The starting design is a 117-residue nanobody that sits against strands and loops of its target, the transcriptional antiterminator Rof from an Acidobacteriota bacterium. Every structure and outcome here is a model's prediction, not an experimental result.

Target: MTADRYQPISCDYHDQLEEAALHRKQIELEFELEGVPQKERGTIADVFTRQGAEFVKFVAPSGPVEIRLDQIISMREATERDPR

Starting design: QLQLVESGGGLVQAGGSLRLSCTASGSAYSMGWFRQGPGKEREFVASINVGTGATYYVDSVKGRFTISRDNAKNTLYLQMNSLKSEDTAVYYCAALTLSPGSSELHWGKGTRVTVSS

The two are predicted to dock like this:
């Protein structure tokens, strides 16, 4: 299995995701599902491992979605003054 | 089974315009267009989030293509302006659906667009 193999992400990035989950930060994620880019605001409900790959459970107004960490394009903390 | 039916493809001269349509039989989290040019792999073109209306475009079509959706008709559109020969491809409507713990991309059969000089 060589194509689509999960590559571990950096410790710093993983720590940022876990911190956001622990503190229930409102964040803006850009990510990709099935090759379709997405951008949503929400919270990380969990960071977990499945079959050797790490995922976040991201909860947004359009519903919960599980995202493999290497498919996250960017993460930005959203504040009350920037509710987009 | 989610059904997607594209229409609107055809032959058009460079610099011209064309509008693609895609009617869906059910709901989706996101809908979009992919294309496959001669000898190339299928590539993402544009998408719209059904709930928020947020749109995404591949850089090569920004400013020329506009994705939109008519909620009442459950129909997705792609307005293609300032067409170039490199836009020649089969265009596929796609719908992204979510289930608990998973996601799935559904495809239409495609509609051919040929841009001539």
């Amino acid at each position: 299995m060589t194509a689509d193999r999960y590559q571990p992400i950096s410790c710093d990035y993983h720590d940022q995701l876990e911190e956001a989950a622990l503190h229930r930060k409102q964040i803006e994620l850009e990510f990709e599902l099935e090759g379709v880019p997405q951008k949503e605001r929400g919270t990380i409900a969990d960071v977990f491992t499945r079959q050797g790959a790490e995922f976040v459970k991201f909860v947004a107004p359009s519903g919960p979605v599980e995202i493999r960490l290497d498919q996250i394009i960017s993460m930005r903390e959203a504040t009350e003054r920037d509710p987009r | 089974q989610l059904q997607l039916v594209e229409s609107g493809g055809g032959l058009v001269q460079a610099g011209g315009s064309l509008r693609l349509s895609c009617t869906a039989s059910g709901s989706a989290y996101s809908m979009g267009w992919f294309r496959q040019g001669p000898g190339k792999e299928r590539e993402f073109v544009a998408s719209i989030n059904v709930g928020t209306g947020a749109t995404y475009y591949v850089d090569s079509v920004k400013g020329r293509f506009t994705i939109s959706r008519d909620n009442a008709k459950n129909t997705l559109y792609l307005q293609m302006n300032s067409l170039k020969s490199e836009d020649t491809a089969v265009y596929y409507c796609a719908a992204l659906t979510l289930s608990p713990g998973s996601s799935e991309l559904h495809w239409g059969k495609g509609t051919r667009v040929t841009v001539s000089s």

Numbering runs sequentially along each chain, without an antibody scheme. Binder F34, F44, L96, L98 and L105 together cover target L33, E34, V36, P37 and V65. Binder Y29, S30, Y56 and S103 hydrogen-bond to target E40, Q38, E30 and E34, respectively. Each candidate adds mutations to the best binder so far, the baseline, and is judged against it.

Does S47I+N49Y help, hurt or make no difference? It is predicted to hurt. Binder S47 only grazes target V36 and P37, and N49 grazes target Q38, E40 and S62. The bulkier pair may crowd this strand, but the model finds no reliable pose to confirm that.

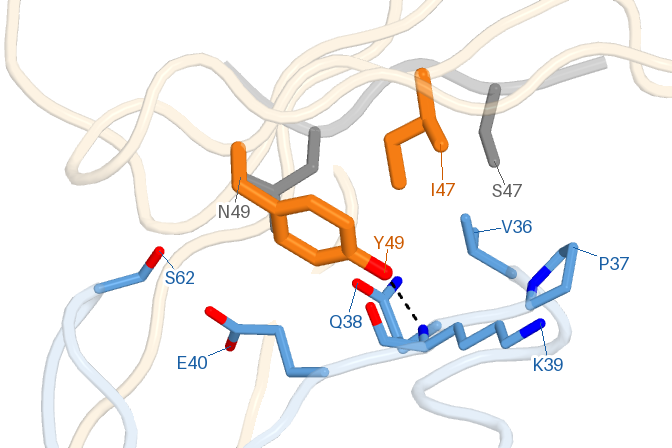
S47I+N49Y near target V36 to E40 and S62, with old side chains gray, new ones orange and target residues blue. These views use one predicted model apiece and draw its polar contacts as dashes; the text goes by what most predictions agree on, which may be fewer bonds.

May I ask whether L98M+S103Y is bad news for binding? No, it is predicted to be neither good nor bad, so the baseline stays. M98 loosens the leucine's contact with target V65. Y103 trades a hydrogen bond to target E34 for packing on target L33, E34 and V65 and a bond to the E66 backbone. Gains and losses may cancel.

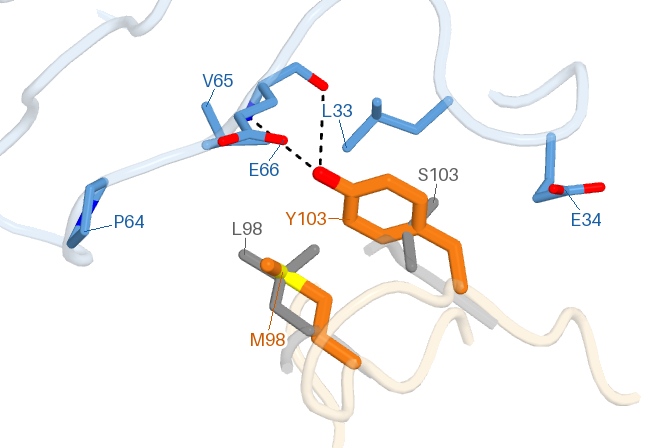
L98M+S103Y near target L33, E34, P64, V65 and E66.

Would you call Y56F a gain or a loss? Seemingly a gain in predicted binding, and it becomes the baseline. Removing the hydroxyl costs the hydrogen bond to target E30, but the ring keeps target P37 and K39 and adds Q38. Ring packing apparently matters more here than that bond.

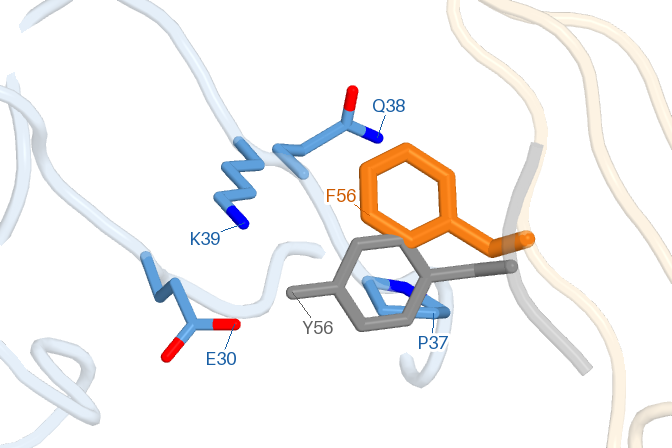
Y56F beside target E30, P37, Q38 and K39.

Is S47P+S103E an upgrade? No, a large predicted downgrade, with no dependable pose. Proline may distort the binder strand near target V36 and P37, while glutamate puts a negative charge where serine bonds to the acidic target E34. Either could be responsible.

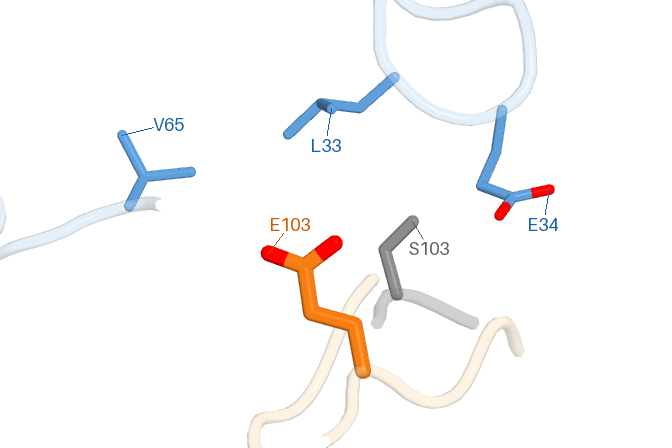
S103E overlaid on the baseline pose, near target L33, E34 and V65.

How would you rate L96I: helpful, harmful or neutral? Harmful, the model says. Like leucine, I96 packs against target L33 and E34. It also reaches target V36, but binder L105 loses that contact. Branching closer to the backbone may disturb how these neighbors fit together.

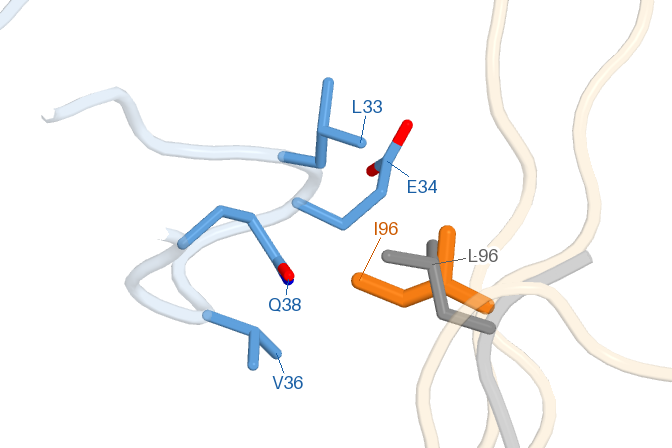
L96I among target L33, E34, V36 and Q38.

Is F56Y+L105K bad news for binding? Yes, it is predicted to be. Y56 holds only target P37, where phenylalanine also covers Q38 and K39. K105 bonds to the backbone of target E34 but gives up the leucine's contact with V36. Lost nonpolar packing may outweigh the new hydrogen bonds here and elsewhere.

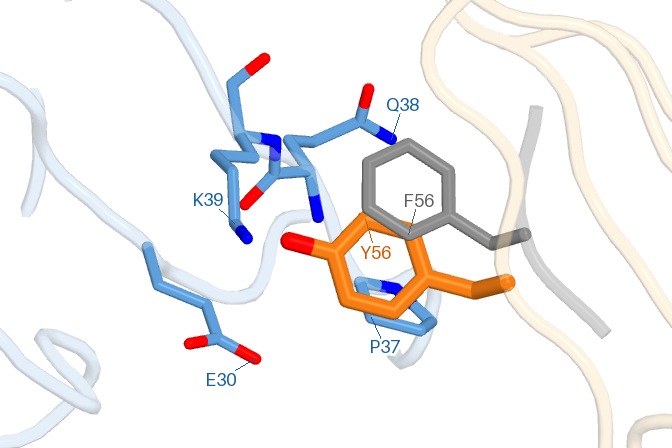
F56Y beside target E30, P37, Q38 and K39.

In your view, is L96Y+L98E a gain or a loss? Seemingly a heavy loss, and the model cannot place the binder with confidence. The two leucines cover target L33, E34 and V65. A large ring and a carboxylate probably make a poor match for that largely hydrophobic patch with its acidic edge.

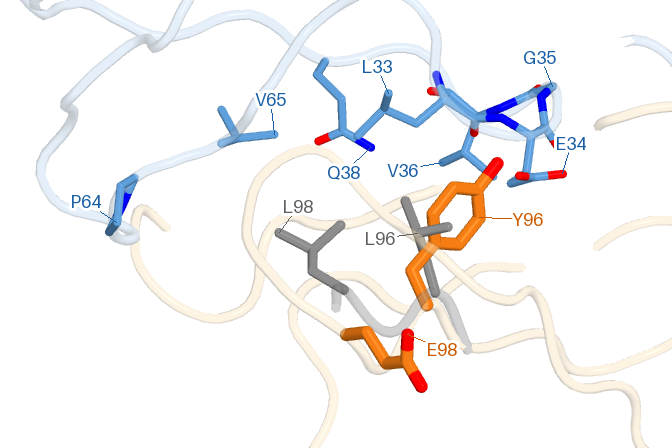
L96Y+L98E overlaid on the baseline pose, near target L33, E34, V36 and V65.

Is S103R an upgrade? No, a predicted downgrade. Arginine lies against target L33 and E34 but does not replace the serine's hydrogen bond to E34. An opposite charge nearby is apparently not enough.

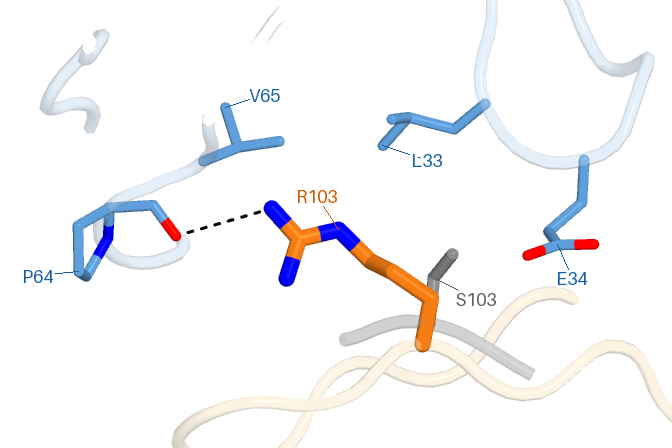
S103R near target L33, E34, P64 and V65, with the old binder overlaid on the new pose.

Does N49L+G51A help, hurt or change nothing? It helps in the prediction, and both mutations join the baseline. L49 rests on target Q38 and E40, which asparagine only brushes, and A51 reaches target S62, where glycine has no steady contact. Binder S30 and S47 gain hydrogen bonds to target Q38 and the P37 backbone, and binder T52 meets target P61. Binder Y29 loses its packing on target Q38 and its bond to E40, but the pair seems to seat the binder more snugly overall.

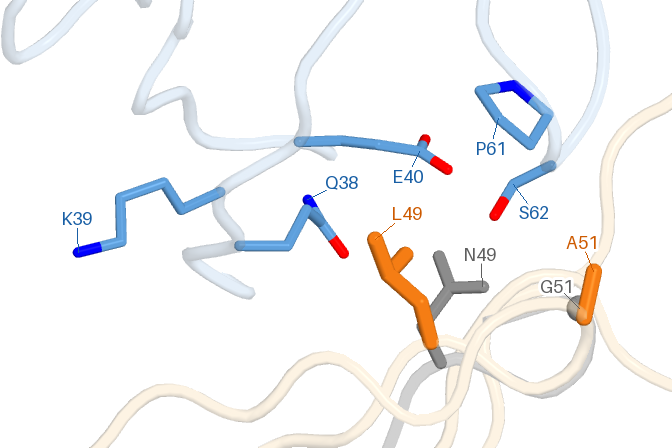
N49L+G51A near target Q38, K39, E40, P61 and S62.

May I ask whether S30N+L96D is bad news? Yes, very bad for predicted binding, and no trustworthy pose emerges. Binder S30 bonds to target Q38, and L96 lies on target L33 and E34. Aspartate plausibly both removes hydrophobic cover and repels target E34, though the longer asparagine may also contribute.

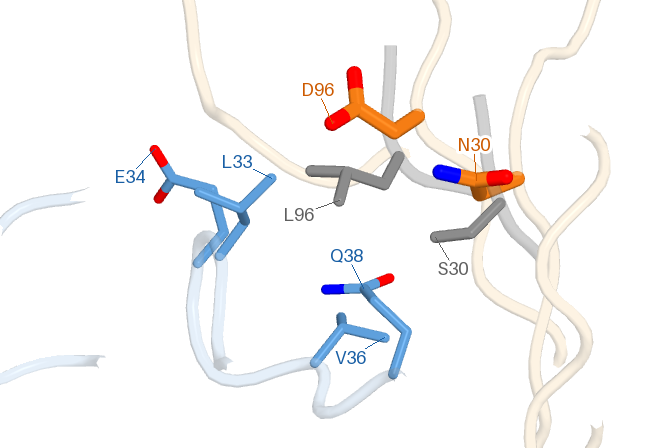
S30N+L96D overlaid on the baseline pose, near target L33, E34, V36 and Q38.

Would you judge A51T+L96N a gain or a loss? Seemingly a large loss, with the modelled placement uncertain. Threonine adds bulk where alanine meets target S62, and asparagine puts a polar group by target L33. This hints that binder position 96 dislikes even uncharged polarity, but the two effects cannot be separated.

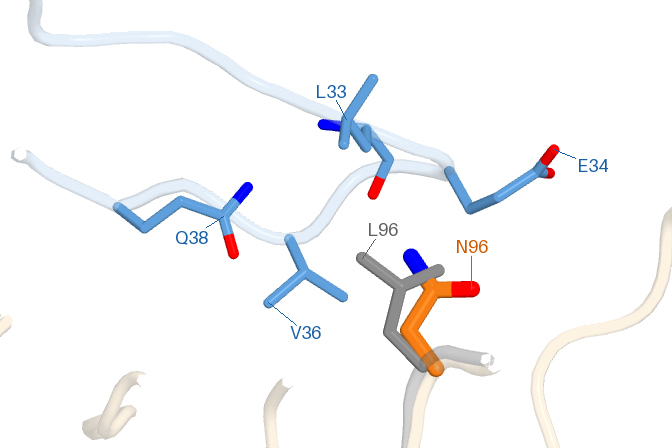
L96N overlaid on the baseline pose, near target L33, E34, V36 and Q38.

Is T52L+F56W an upgrade? No, a steep predicted downgrade. L52 keeps the threonine's contact with target P61 and adds E40, while W56 keeps target E30 and P37 but loses Q38. Tryptophan may be too large, yet these modest changes do not explain so big a drop.

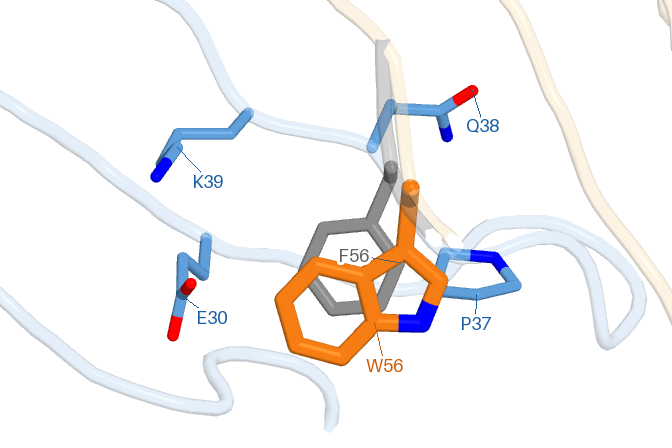
F56W beside target E30, P37, Q38 and K39.

How would you rate L49N+A51N: helpful, harmful or neutral? Harmful, by prediction. N49 gives up the leucine's packing on target Q38 and E40, while N51 stays on target S62 and bonds to its backbone. Binder S30 and S47 lose their hydrogen bonds, suggesting a looser hold on the target strand that the new bond cannot offset.

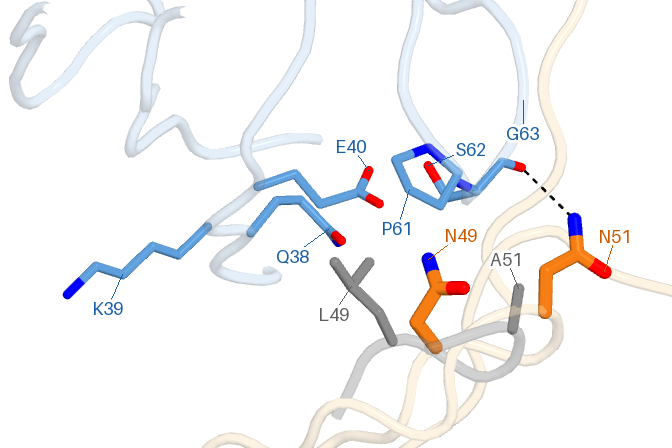
L49N+A51N near target Q38, E40, P61 and S62.

Is S47E+L105K bad news for binding? Yes, very bad in the model, which settles on no convincing pose. Glutamate may not fit where serine bonds to the backbone of target P37. Lysine again replaces a leucine covering target E34 and V36, and may share the blame.

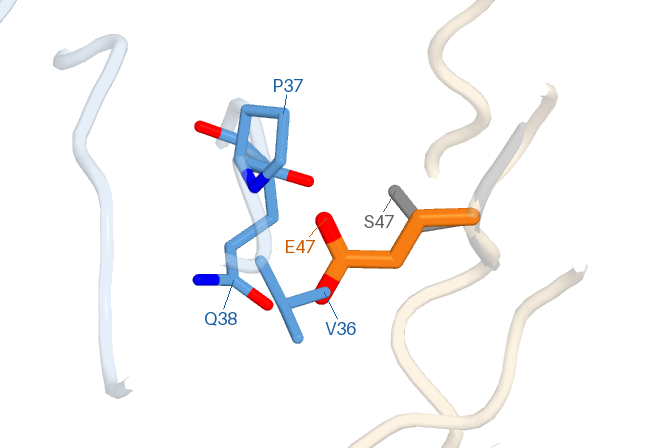
S47E overlaid on the baseline pose, near target V36, P37 and Q38.

Is T52A+L96F a gain or a loss, in your view? Seemingly a severe loss in predicted binding, with no reliable pose. Alanine shortens the side chain touching target P61, and phenylalanine enlarges the one against target L33 and E34. Together with L96I, this suggests that binder position 96 depends on shape as well as hydrophobicity.

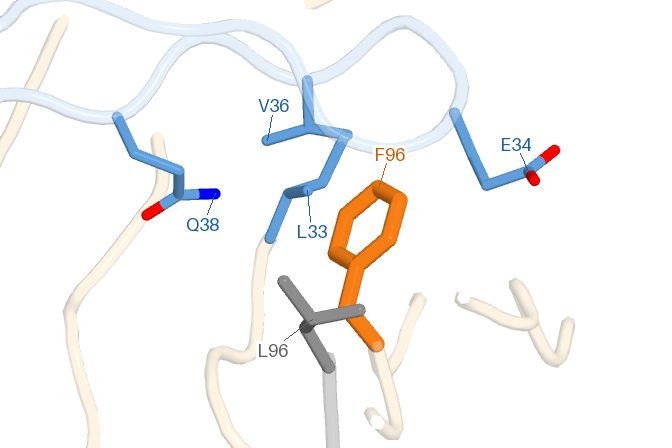
L96F among target L33, E34, V36 and Q38.

Is S47G+E104R an upgrade? No, a major predicted downgrade. G47 loses the serine's bond to the backbone of target P37, while R104, like the glutamate before it, only skims target E34. Binder L49, F56 and S103 also lose packing, so the serine may help position the wider interface, though the charge reversal could matter too.

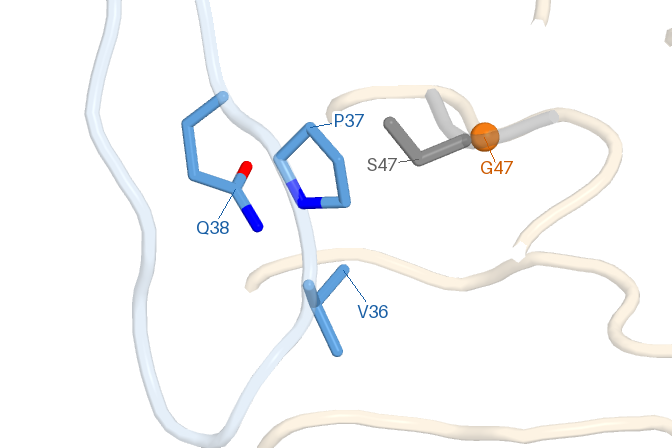
S47G near target V36, P37 and Q38.

Does A54N+F56Y help, hurt or make no difference? It is predicted to help, and both mutations are kept. N54 bonds to the backbone of target K39, a residue alanine hardly reaches. Y56 retains the ring's packing on target E30, P37 and Q38, adds K39 and bonds to E30. Since phenylalanine beats tyrosine earlier, the hydroxyl's value may depend on its neighbors, or N54 may supply the gain.

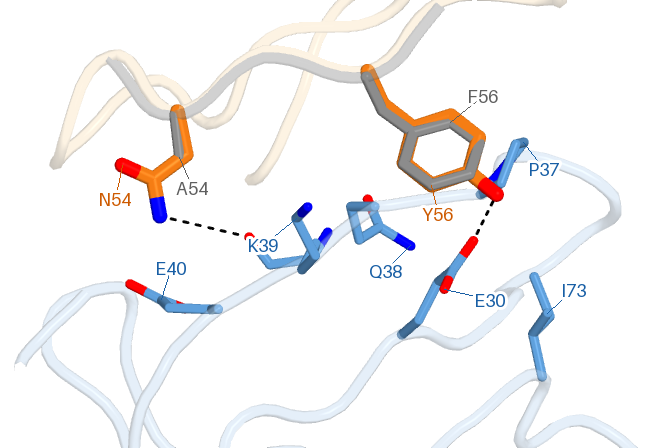
A54N+F56Y near target E30, P37, Q38, K39 and E40.

The best design overall is N49L+G51A+A54N, with binder position 56 back at its original tyrosine. It is predicted to be far better than the start, and its interface is modelled with confidence.

Final design: QLQLVESGGGLVQAGGSLRLSCTASGSAYSMGWFRQGPGKEREFVASILVATGNTYYVDSVKGRFTISRDNAKNTLYLQMNSLKSEDTAVYYCAALTLSPGSSELHWGKGTRVTVSS

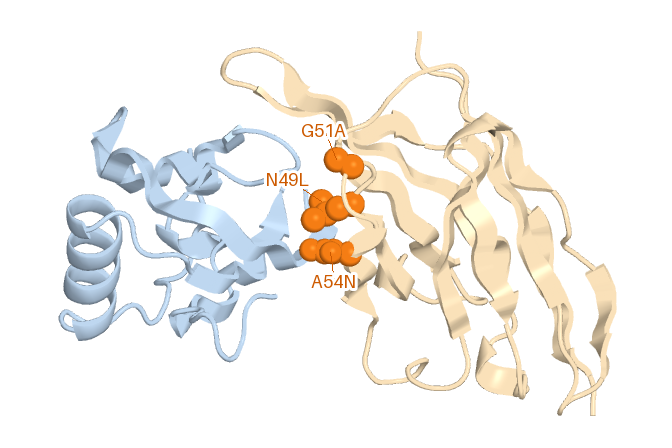
The final complex, with the target pale blue, the binder pale orange and the side chains changed by N49L+G51A+A54N as orange spheres.

Against this target, the predictions favor a binder that follows the strand from V36 to E40 with close packing and hydrogen bonds. Binder F34, F44 and L49 supply packing, along with tyrosine or phenylalanine at 56. Small polar binder residues supply the bonds: S30 to target Q38, S47 to the backbone of target P37, and N54 to that of target K39. Leucines at binder 96, 98 and 105 suit the patch of target L33, V36 and V65, with binder S103 bonding to target E34. Binder Y29, A51 and T52 meet the target loop at P61 and S62.

The predictions disfavor every tested replacement of binder L96 or S47, as well as charges at 98, 103 or 105 and tryptophan at 56. Of these, only L96I and S103R are tested alone, so the other warnings are less certain.